# Substitutions at the interface of a nanobody and UPF0262 protein DA69_07860

A cysteine set among tyrosines on a helix marks the site on UPF0262 protein DA69_07860 where the starting nanobody places its CDR3 loop. Every structure and outcome described here is a computed view of that interface, not a laboratory measurement.

Target sequence: MSATHKLTAIEIDNASLPAATAEIEHERRVAIFDLVEQNRFVPEGAAGGPYALKLSSQDNRLAFEITGPDFSRTHVLSLTPMKTVIRDYGLICESYYEALRGSSPSQIESVDMGRRGLHNEGAALLKARLEGKVEMDQETARRLFTLVCALYRRG

Starting nanobody: QVQLVESGGGLVRPGGSLRLSCAASGSVSLFLDMGWYRQAPGKQRELVARIVDEDDTGYADSVKGRFTISRDNAKNAVYLQMNSLKPEDTAVYYCNAQRSPWSYDGYWGQGTQVTVSS

Predicted structure:
Amino acid sequence: MSATHKLTAIEIDNASLPAATAEIEHERRVAIFDLVEQNRFVPEGAAGGPYALKLSSQDNRLAFEITGPDFSRTHVLSLTPMKTVIRDYGLICESYYEALRGSSPSQIESVDMGRRGLHNEGAALLKARLEGKVEMDQETARRLFTLVCALYRRG
Amino acid sequence: QVQLVESGGGLVRPGGSLRLSCAASGSVSLFLDMGWYRQAPGKQRELVARIVDEDDTGYADSVKGRFTISRDNAKNAVYLQMNSLKPEDTAVYYCNAQRSPWSYDGYWGQGTQVTVSS
């Protein structure tokens, strides 16, 4: 039987994060649900999954605690190189939401293009930061970047 | 696993009409927004229309007044009524759905071909 290289569970260490508003908690749950539903997640040195991921944060560092069959690894990443893209993605997502509500077709086209670009940039940066630690396809990296943004969103 | 399935594409003469449908299966919750994109050969995929909730719609300038997007939340489906079709509307049309504006990487269908030709 082939093992699957996928995340099946994601937990956030809420004690390590600022208290979240109800809206932020919802966005975190959505991001986790979407990532778990479909992903390819291949930790370096693992024979196979499935995997569980626990995320915790301290002082602009994000710890990725990965567990699987006969596998356990923690990676700690500084988020300092990602601060600008995380902020800008949050801002353009707010603009996208406002454009949708306002029914502004030209604004929607422009903001959607920008949102896609920033999301791709953030995903690529996160994927590069995990190079040699975890291999992910592009869609998994995008969804993980969304979750990271949700962890650091300020209400 | 969520799947989006498009239907309603086909061959139509200029000035004709088509109605595209996209239904989500395998999902247990409603999507915040749903929409249609299209990609013509040799071009980038472009936004055609999006709908948030029942009423908040947006359209690309090239289709405004000719295309109408709507949704049926009971069926978790989105529709695109395309009128006054032009050869320039020829493309593969893709359905997209997201649960949150913060999660752009949502779900995509496989596409349905629309061909407008004399």
């Amino acid at each position: 039987m082939s093992a699957t290289h996928k995340l099946t569970a994601i937990e956030i260490d809420n004690a390590s994060l600022p208290a979240a508003t109800a809206e932020i908690e919802h966005e975190r749950r959505v991001a986790i649900f979407d990532l778990v539903e479909q992903n390819r997640f291949v930790p370096e040195g693992a024979a196979g999954g499935p995997y569980a991921l626990k995320l915790s944060s301290q002082d602009n560092r994000l710890a990725f605690e990965i567990t699987g069959p006969d596998f356990s690894r923690t990676h700690v990443l500084s988020l300092t190189p990602m601060k600008t893209v995380i902020r800008d993605y949050g801002l353009i997502c707010e603009s996208y939401y406002e454009a949708l509500r306002g029914s502004s077709p030209s604004q929607i086209e422009s903001v959607d293009m920008g949102r896609r670009g920033l999301h791709n940039e953030g995903a690529a940066l996160l994927k590069a930061r995990l190079e040699g630690k975890v291999e992910m396809d592009q869609e998994t990296a995008r969804r993980l970047f969304t979750l990271v943004c949700a962890l650091y969103r300020r209400g | 696993q969520v799947q989006l399935v498009e239907s309603g594409g086909g061959l139509v003469r200029p000035g004709g009409s088509l109605r595209l449908s996209c239904a989500a299966s395998g999902s247990v919750s409603l999507f915040l927004d749903m929409g249609w994109y299209r990609q013509a050969p040799g071009k980038q995929r472009e936004l055609v229309a999006r709908i948030v909730d029942e009423d908040d719609t947006g359209y690309a300038d090239s289709v405004k007044g000719r295309f109408t997007i709507s949704r049926d939340n009971a069926k978790n489906a989105v529709y695109l009524q395309m009128n006054s079709l032009k050869p320039e509307d020829t493309a593969v049309y893709y359905c997209n759905a997201q649960r949150s504006p913060w999660s752009y990487d949502g779900y995509w269908g496989q596409g349905t071909q629309v061909t407008v030709s004399s």

Residues are numbered sequentially along each chain, not by an antibody scheme. Each round alters the best nanobody so far, the incumbent, and is compared with it.

## 1. Y104R

Y104R replaces a CDR3 tyrosine that lies against target D112, R115 and R116 and hydrogen-bonds to R116. Predicted binding stays about level, and the starting design remains the incumbent.

The arginine hydrogen-bonds to target N120 but sits near R116 and R142, where repulsion between positive charges may cancel any gain.

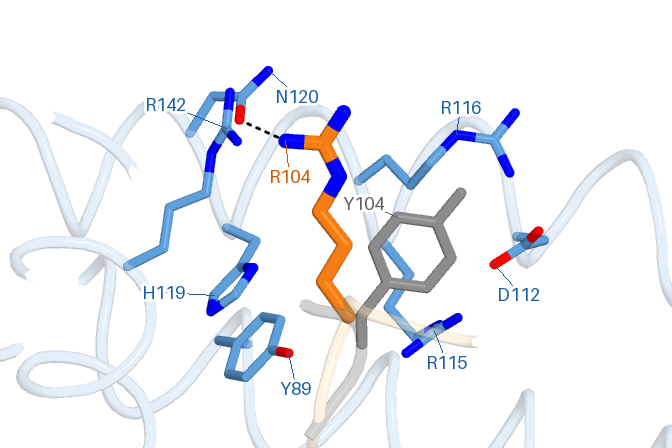
Y104R near target R115, R116, N120 and R142, with the old side chain gray, the new one orange and target residues blue. Here and below, any dashes link polar atoms that lie close in one sampled model; some don't hold up in repeat predictions, and the text doesn't count them.

## 2. S103Q

S103Q lengthens a CDR3 serine that only grazes target V30, D34, Y89 and T146. In our computational screen, the substitution is predicted to strengthen binding, and it is carried forward.

The pose shifts, and the glutamine hydrogen-bonds to target D34 while its backbone bonds to R115. Its neutral amide plausibly spans a gap too wide for serine to bridge well.

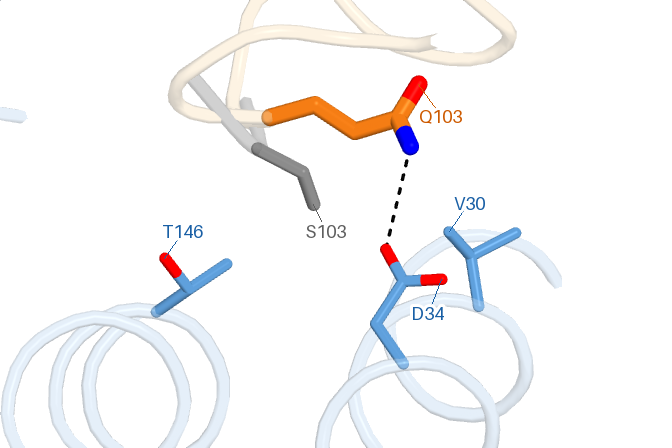
S103Q with target V30, D34 and T146.

## 3. S100D+P101R

S100D+P101R alters two CDR3 residues: a serine that skims target E27, and a proline that rests on target Y96 and Y97 and bonds through its backbone to R115. The computed verdict is much weaker binding, so the incumbent stands.

In a shifted pose, the aspartate meets target V30, while the arginine touches Y97 and forms a salt bridge with E23. Losing proline's rigidity or placing an acid near target E27 could be responsible.

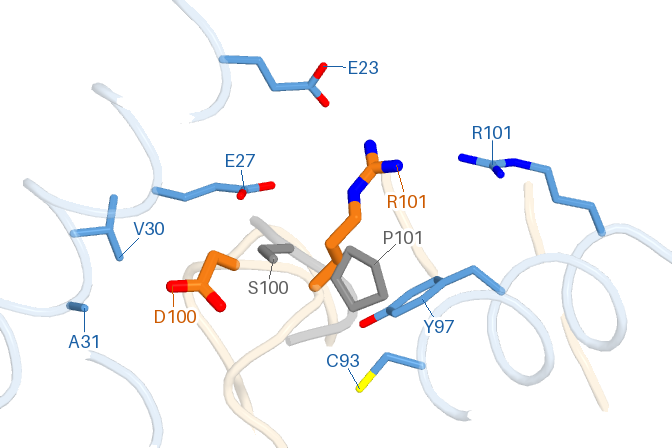
S100D+P101R with target E23, E27, V30 and Y97.

## 4. Y104R

Y104R is now tried alongside S103Q. Here the tyrosine contacts target R116, H119, N120 and R142, with backbone bonds to R115 and R116. For the binder carrying it, modelled association is on par with the incumbent, which is retained.

The arginine again bonds to target N120 while approaching R116 and R142, suggesting the same balance of attraction and repulsion.

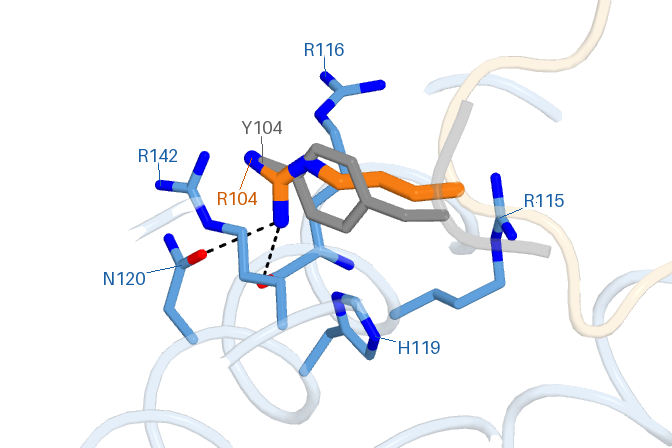
Y104R with target R116, H119, N120 and R142.

## 5. R99L

R99L replaces a CDR3 arginine that now touches only target V30. Predicted binding rises sharply, and this design becomes the incumbent.

Leucine covers both target V30 and F33, and binder V2 also reaches F33. This hydrophobic patch probably suits a nonpolar side chain better than a long, charged one.

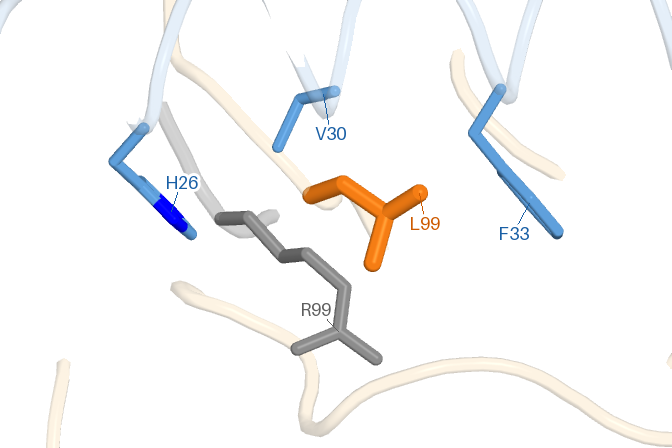
R99L with target H26, V30 and F33.

## 6. L99A

L99A shortens the leucine lying across target V30 and F33. The screen predicts weaker binding, so leucine stays.

Alanine keeps target V30 and adds a backbone bond to H26, but loses F33. A lone methyl group apparently buries too little of the patch.

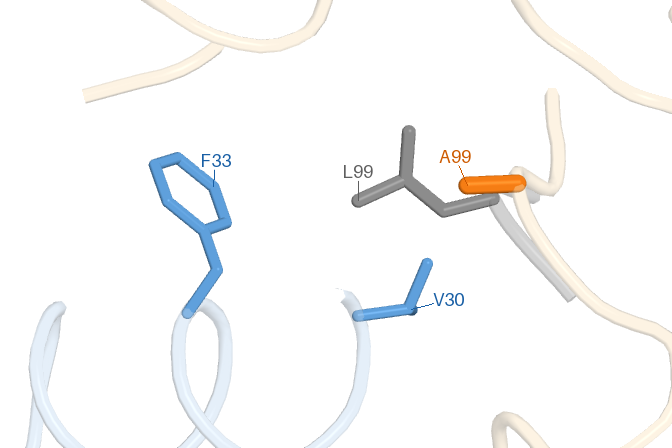
L99A with target V30 and F33.

## 7. Q103W

Q103W puts tryptophan in place of the glutamine whose backbone bonds to target R115. The predicted verdict on binding is far worse, and glutamine is kept.

The nanobody cannot be placed reliably, so its contacts are unknown. The indole may be too bulky for this position.

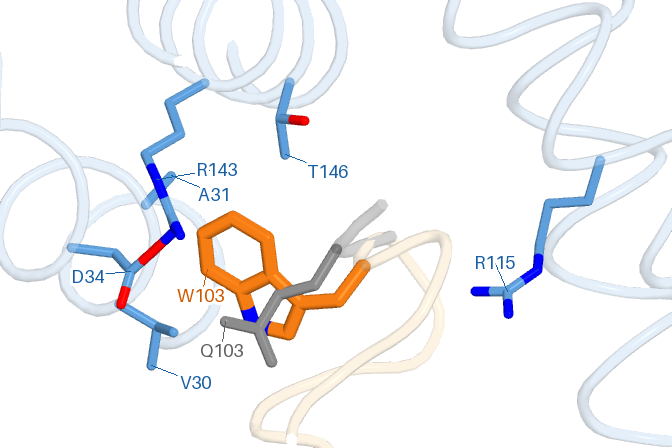
Q103W with target V30, D34, R115 and T146.

## 8. V28I+W102L

V28I+W102L changes a CDR1 valine touching target F33 and a CDR3 tryptophan lodged among target E27, Y89, G90, C93, C149 and R153. Modelled association is favored over the incumbent, and both substitutions are carried forward.

Isoleucine reaches target V30 as well as F33, although binder L99 loses its F33 contact. The new leucine preserves a backbone bond to target Y89 and trades G90 and R153 for A150. Better nonpolar fit is plausible at either position, but their contributions cannot be separated.

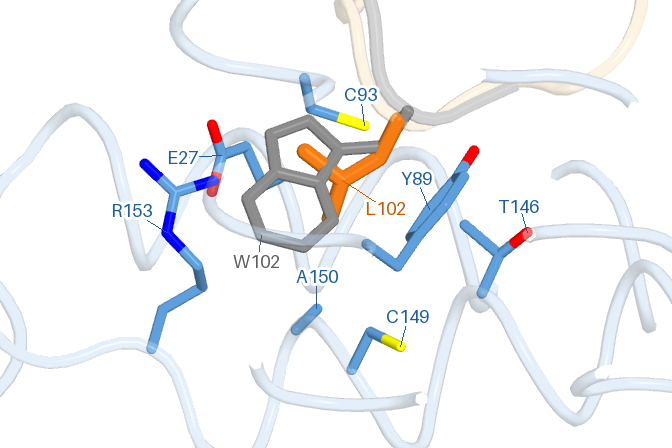
W102L with target Y89, C93, C149, A150 and R153.

## 9. D33E

D33E extends a CDR1 aspartate that sits against target L100. Predicted binding goes down, and aspartate remains.

Glutamate still touches target L100, so the local contact does not explain the decline. The extra length may disturb other residues, since binder V52 loses target R101 and binder Q98 no longer rests against target Y96.

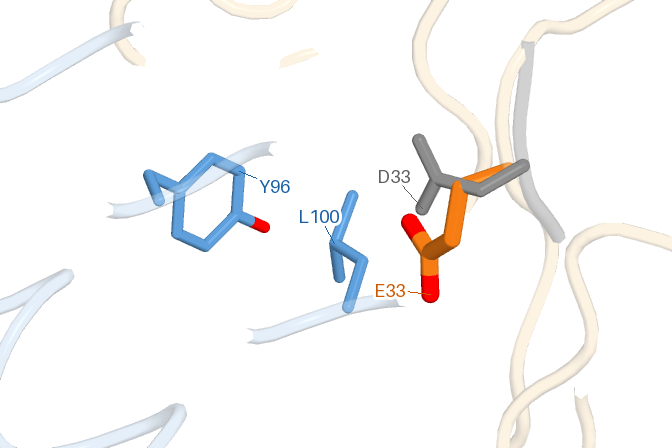
D33E with target Y96 and L100.

## 10. Q103D+Y104E

Q103D+Y104E introduces two acids. The glutamine touches target V30 and bonds to D34, while the tyrosine lies along target R116, H119, N120 and R142. Our screen predicts greatly weakened binding, and neither substitution is kept.

The pose shifts, and glutamate forms salt bridges with target R116 and R142, but aspartate faces the like charge of D34. Both positions lose their backbone bonds to target R115. These costs may outweigh the new ion pairs.

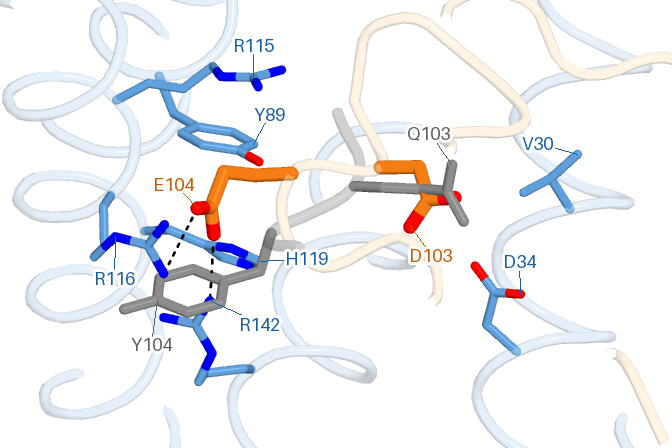
Q103D+Y104E with target D34, R115, R116 and R142.

## 11. S29G+Y107K

S29G+Y107K replaces a CDR1 serine that brushes target H26 and a CDR3 tyrosine hydrogen-bonded to target D34. Binding, as computed, is much worse, leaving the incumbent in place.

Lysine forms salt bridges with target D34 and E37, while glycine makes no lasting contact. The cost of desolvating the charges or a more flexible CDR1 might explain the loss.

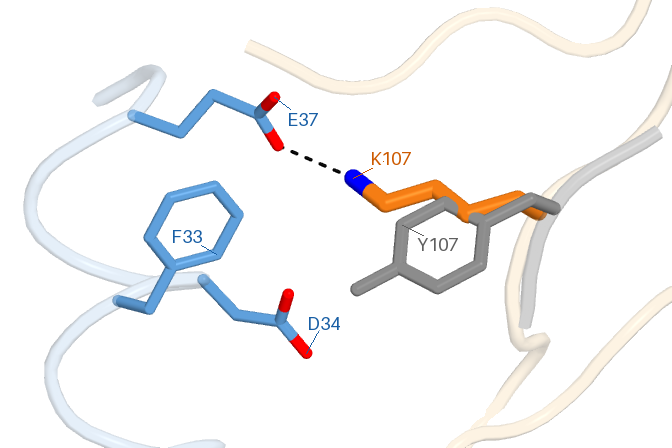
Y107K with target F33, D34 and E37.

## 12. L32A+Y107F

L32A+Y107F trims a CDR1 leucine resting on target Y97 and removes the hydroxyl of the tyrosine bonded to target D34. Predicted association is strongly disfavored relative to the incumbent, and the pair is dropped.

Alanine scarcely reaches target Y97, and phenylalanine has no persistent partner. Lost packing, the lost hydrogen bond or both could account for the result.

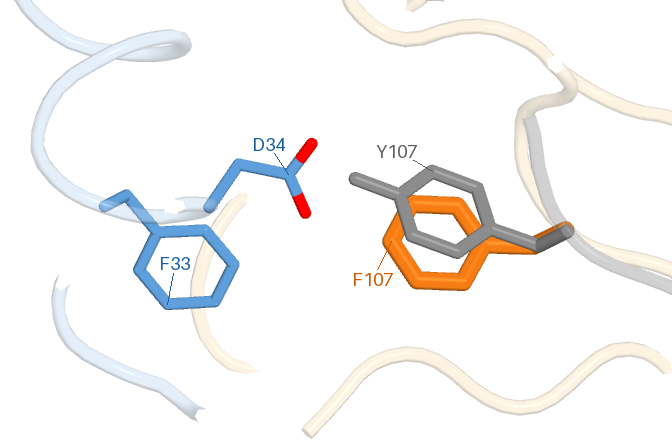
Y107F with target F33 and D34.

## 13. S100Y+L102N

S100Y+L102N exchanges a serine in slight contact with target E27 and V30, and the leucine seated among target E27, Y89, C93, C149 and A150. Expected binding falls steeply, and the incumbent holds.

No dependable arrangement of the complex emerges. Tyrosine may crowd the loop, or asparagine may be too polar for the largely hydrophobic pocket.

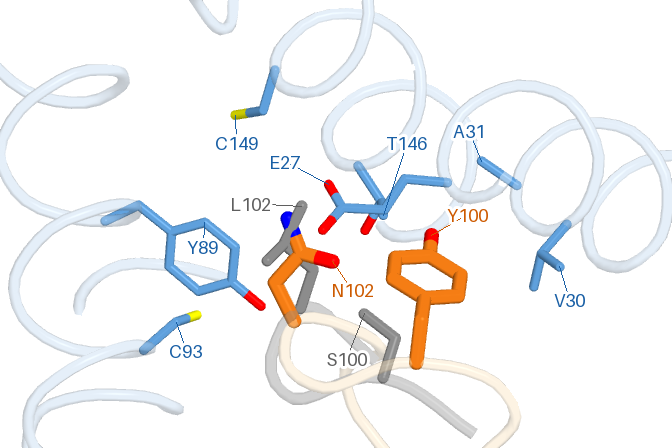
S100Y+L102N with target E27, V30, Y89, C93 and C149.

## 14. Q103I

Q103I replaces the glutamine that touches target V30 and bonds to D34 and, through its backbone, R115. The screen predicts far weaker binding, so glutamine is retained.

The modelled placement is too uncertain to assign contacts. Isoleucine's side chain cannot hydrogen-bond to target D34, and its branching near the backbone may strain the loop.

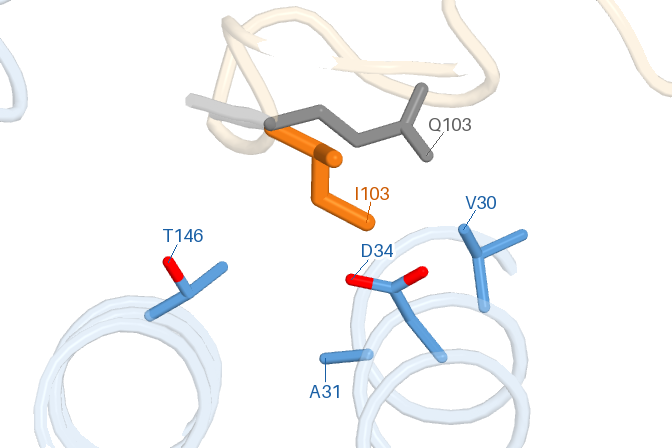
Q103I with target V30, A31, D34 and T146.

## 15. G26R

G26R adds a long side chain to a CDR1 glycine that lightly meets target F33. The computed verdict is a large loss of binding, and glycine stays.

Arginine finds no stable partner, and binder I28 loses both target V30 and F33. Glycine may permit a backbone shape that holds CDR1 against this patch.

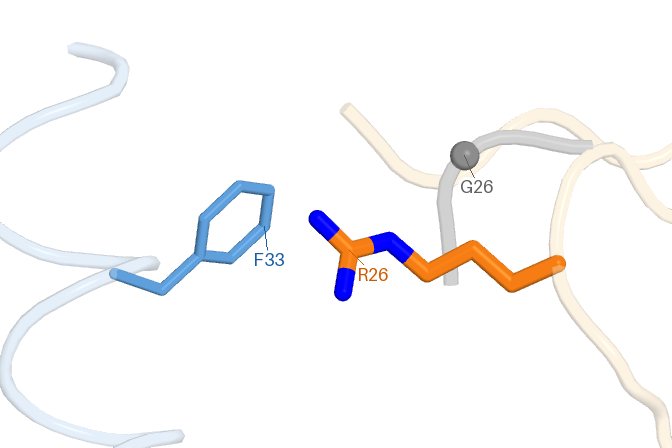
G26R near target F33, with the old binder overlaid on the new pose.

## The resulting interface

The best design is the incumbent from round 8, carrying V28I+R99L+W102L+S103Q. It is predicted to bind far better than the start, with a confidently modelled interface.

Final nanobody: QVQLVESGGGLVRPGGSLRLSCAASGSISLFLDMGWYRQAPGKQRELVARIVDEDDTGYADSVKGRFTISRDNAKNAVYLQMNSLKPEDTAVYYCNAQLSPLQYDGYWGQGTQVTVSS

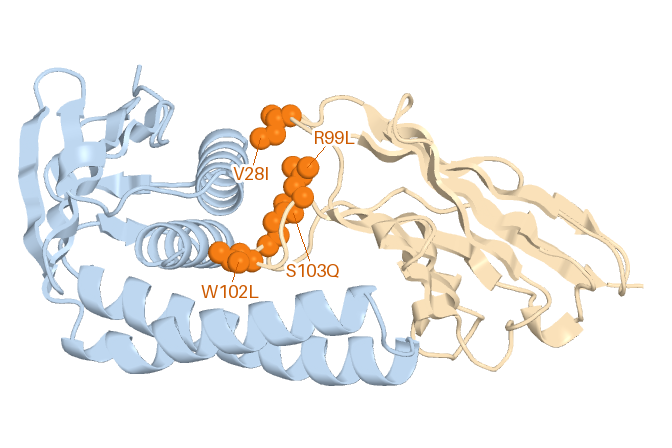
The whole final complex, with the target pale blue, the binder pale orange and side chains that differ from the start as orange spheres.

The predictions favor nonpolar coverage of two target surfaces. Binder L99 and I28 cover the patch at target V30 and F33, while binder L102 occupies the pocket around target Y89, C93, C149 and A150. The evidence is clearest for L99, since I28 and L102 arrive together.

Among the binder's polar contacts, glutamine is preferred at 103, where it bonds to target D34, while the backbones of binder P101, Q103 and Y104 engage target R115. Binder position 104 accepts tyrosine or arginine. The predictions also favor keeping binder G26 and D33 and, on the evidence of paired substitutions only, L32, P101 and Y107.

They disfavor alanine or arginine at binder position 99 and tryptophan or isoleucine at 103, and possibly an acid at 103 or a polar residue at 102. They also caution against trading established packing and hydrogen bonds for salt bridges alone.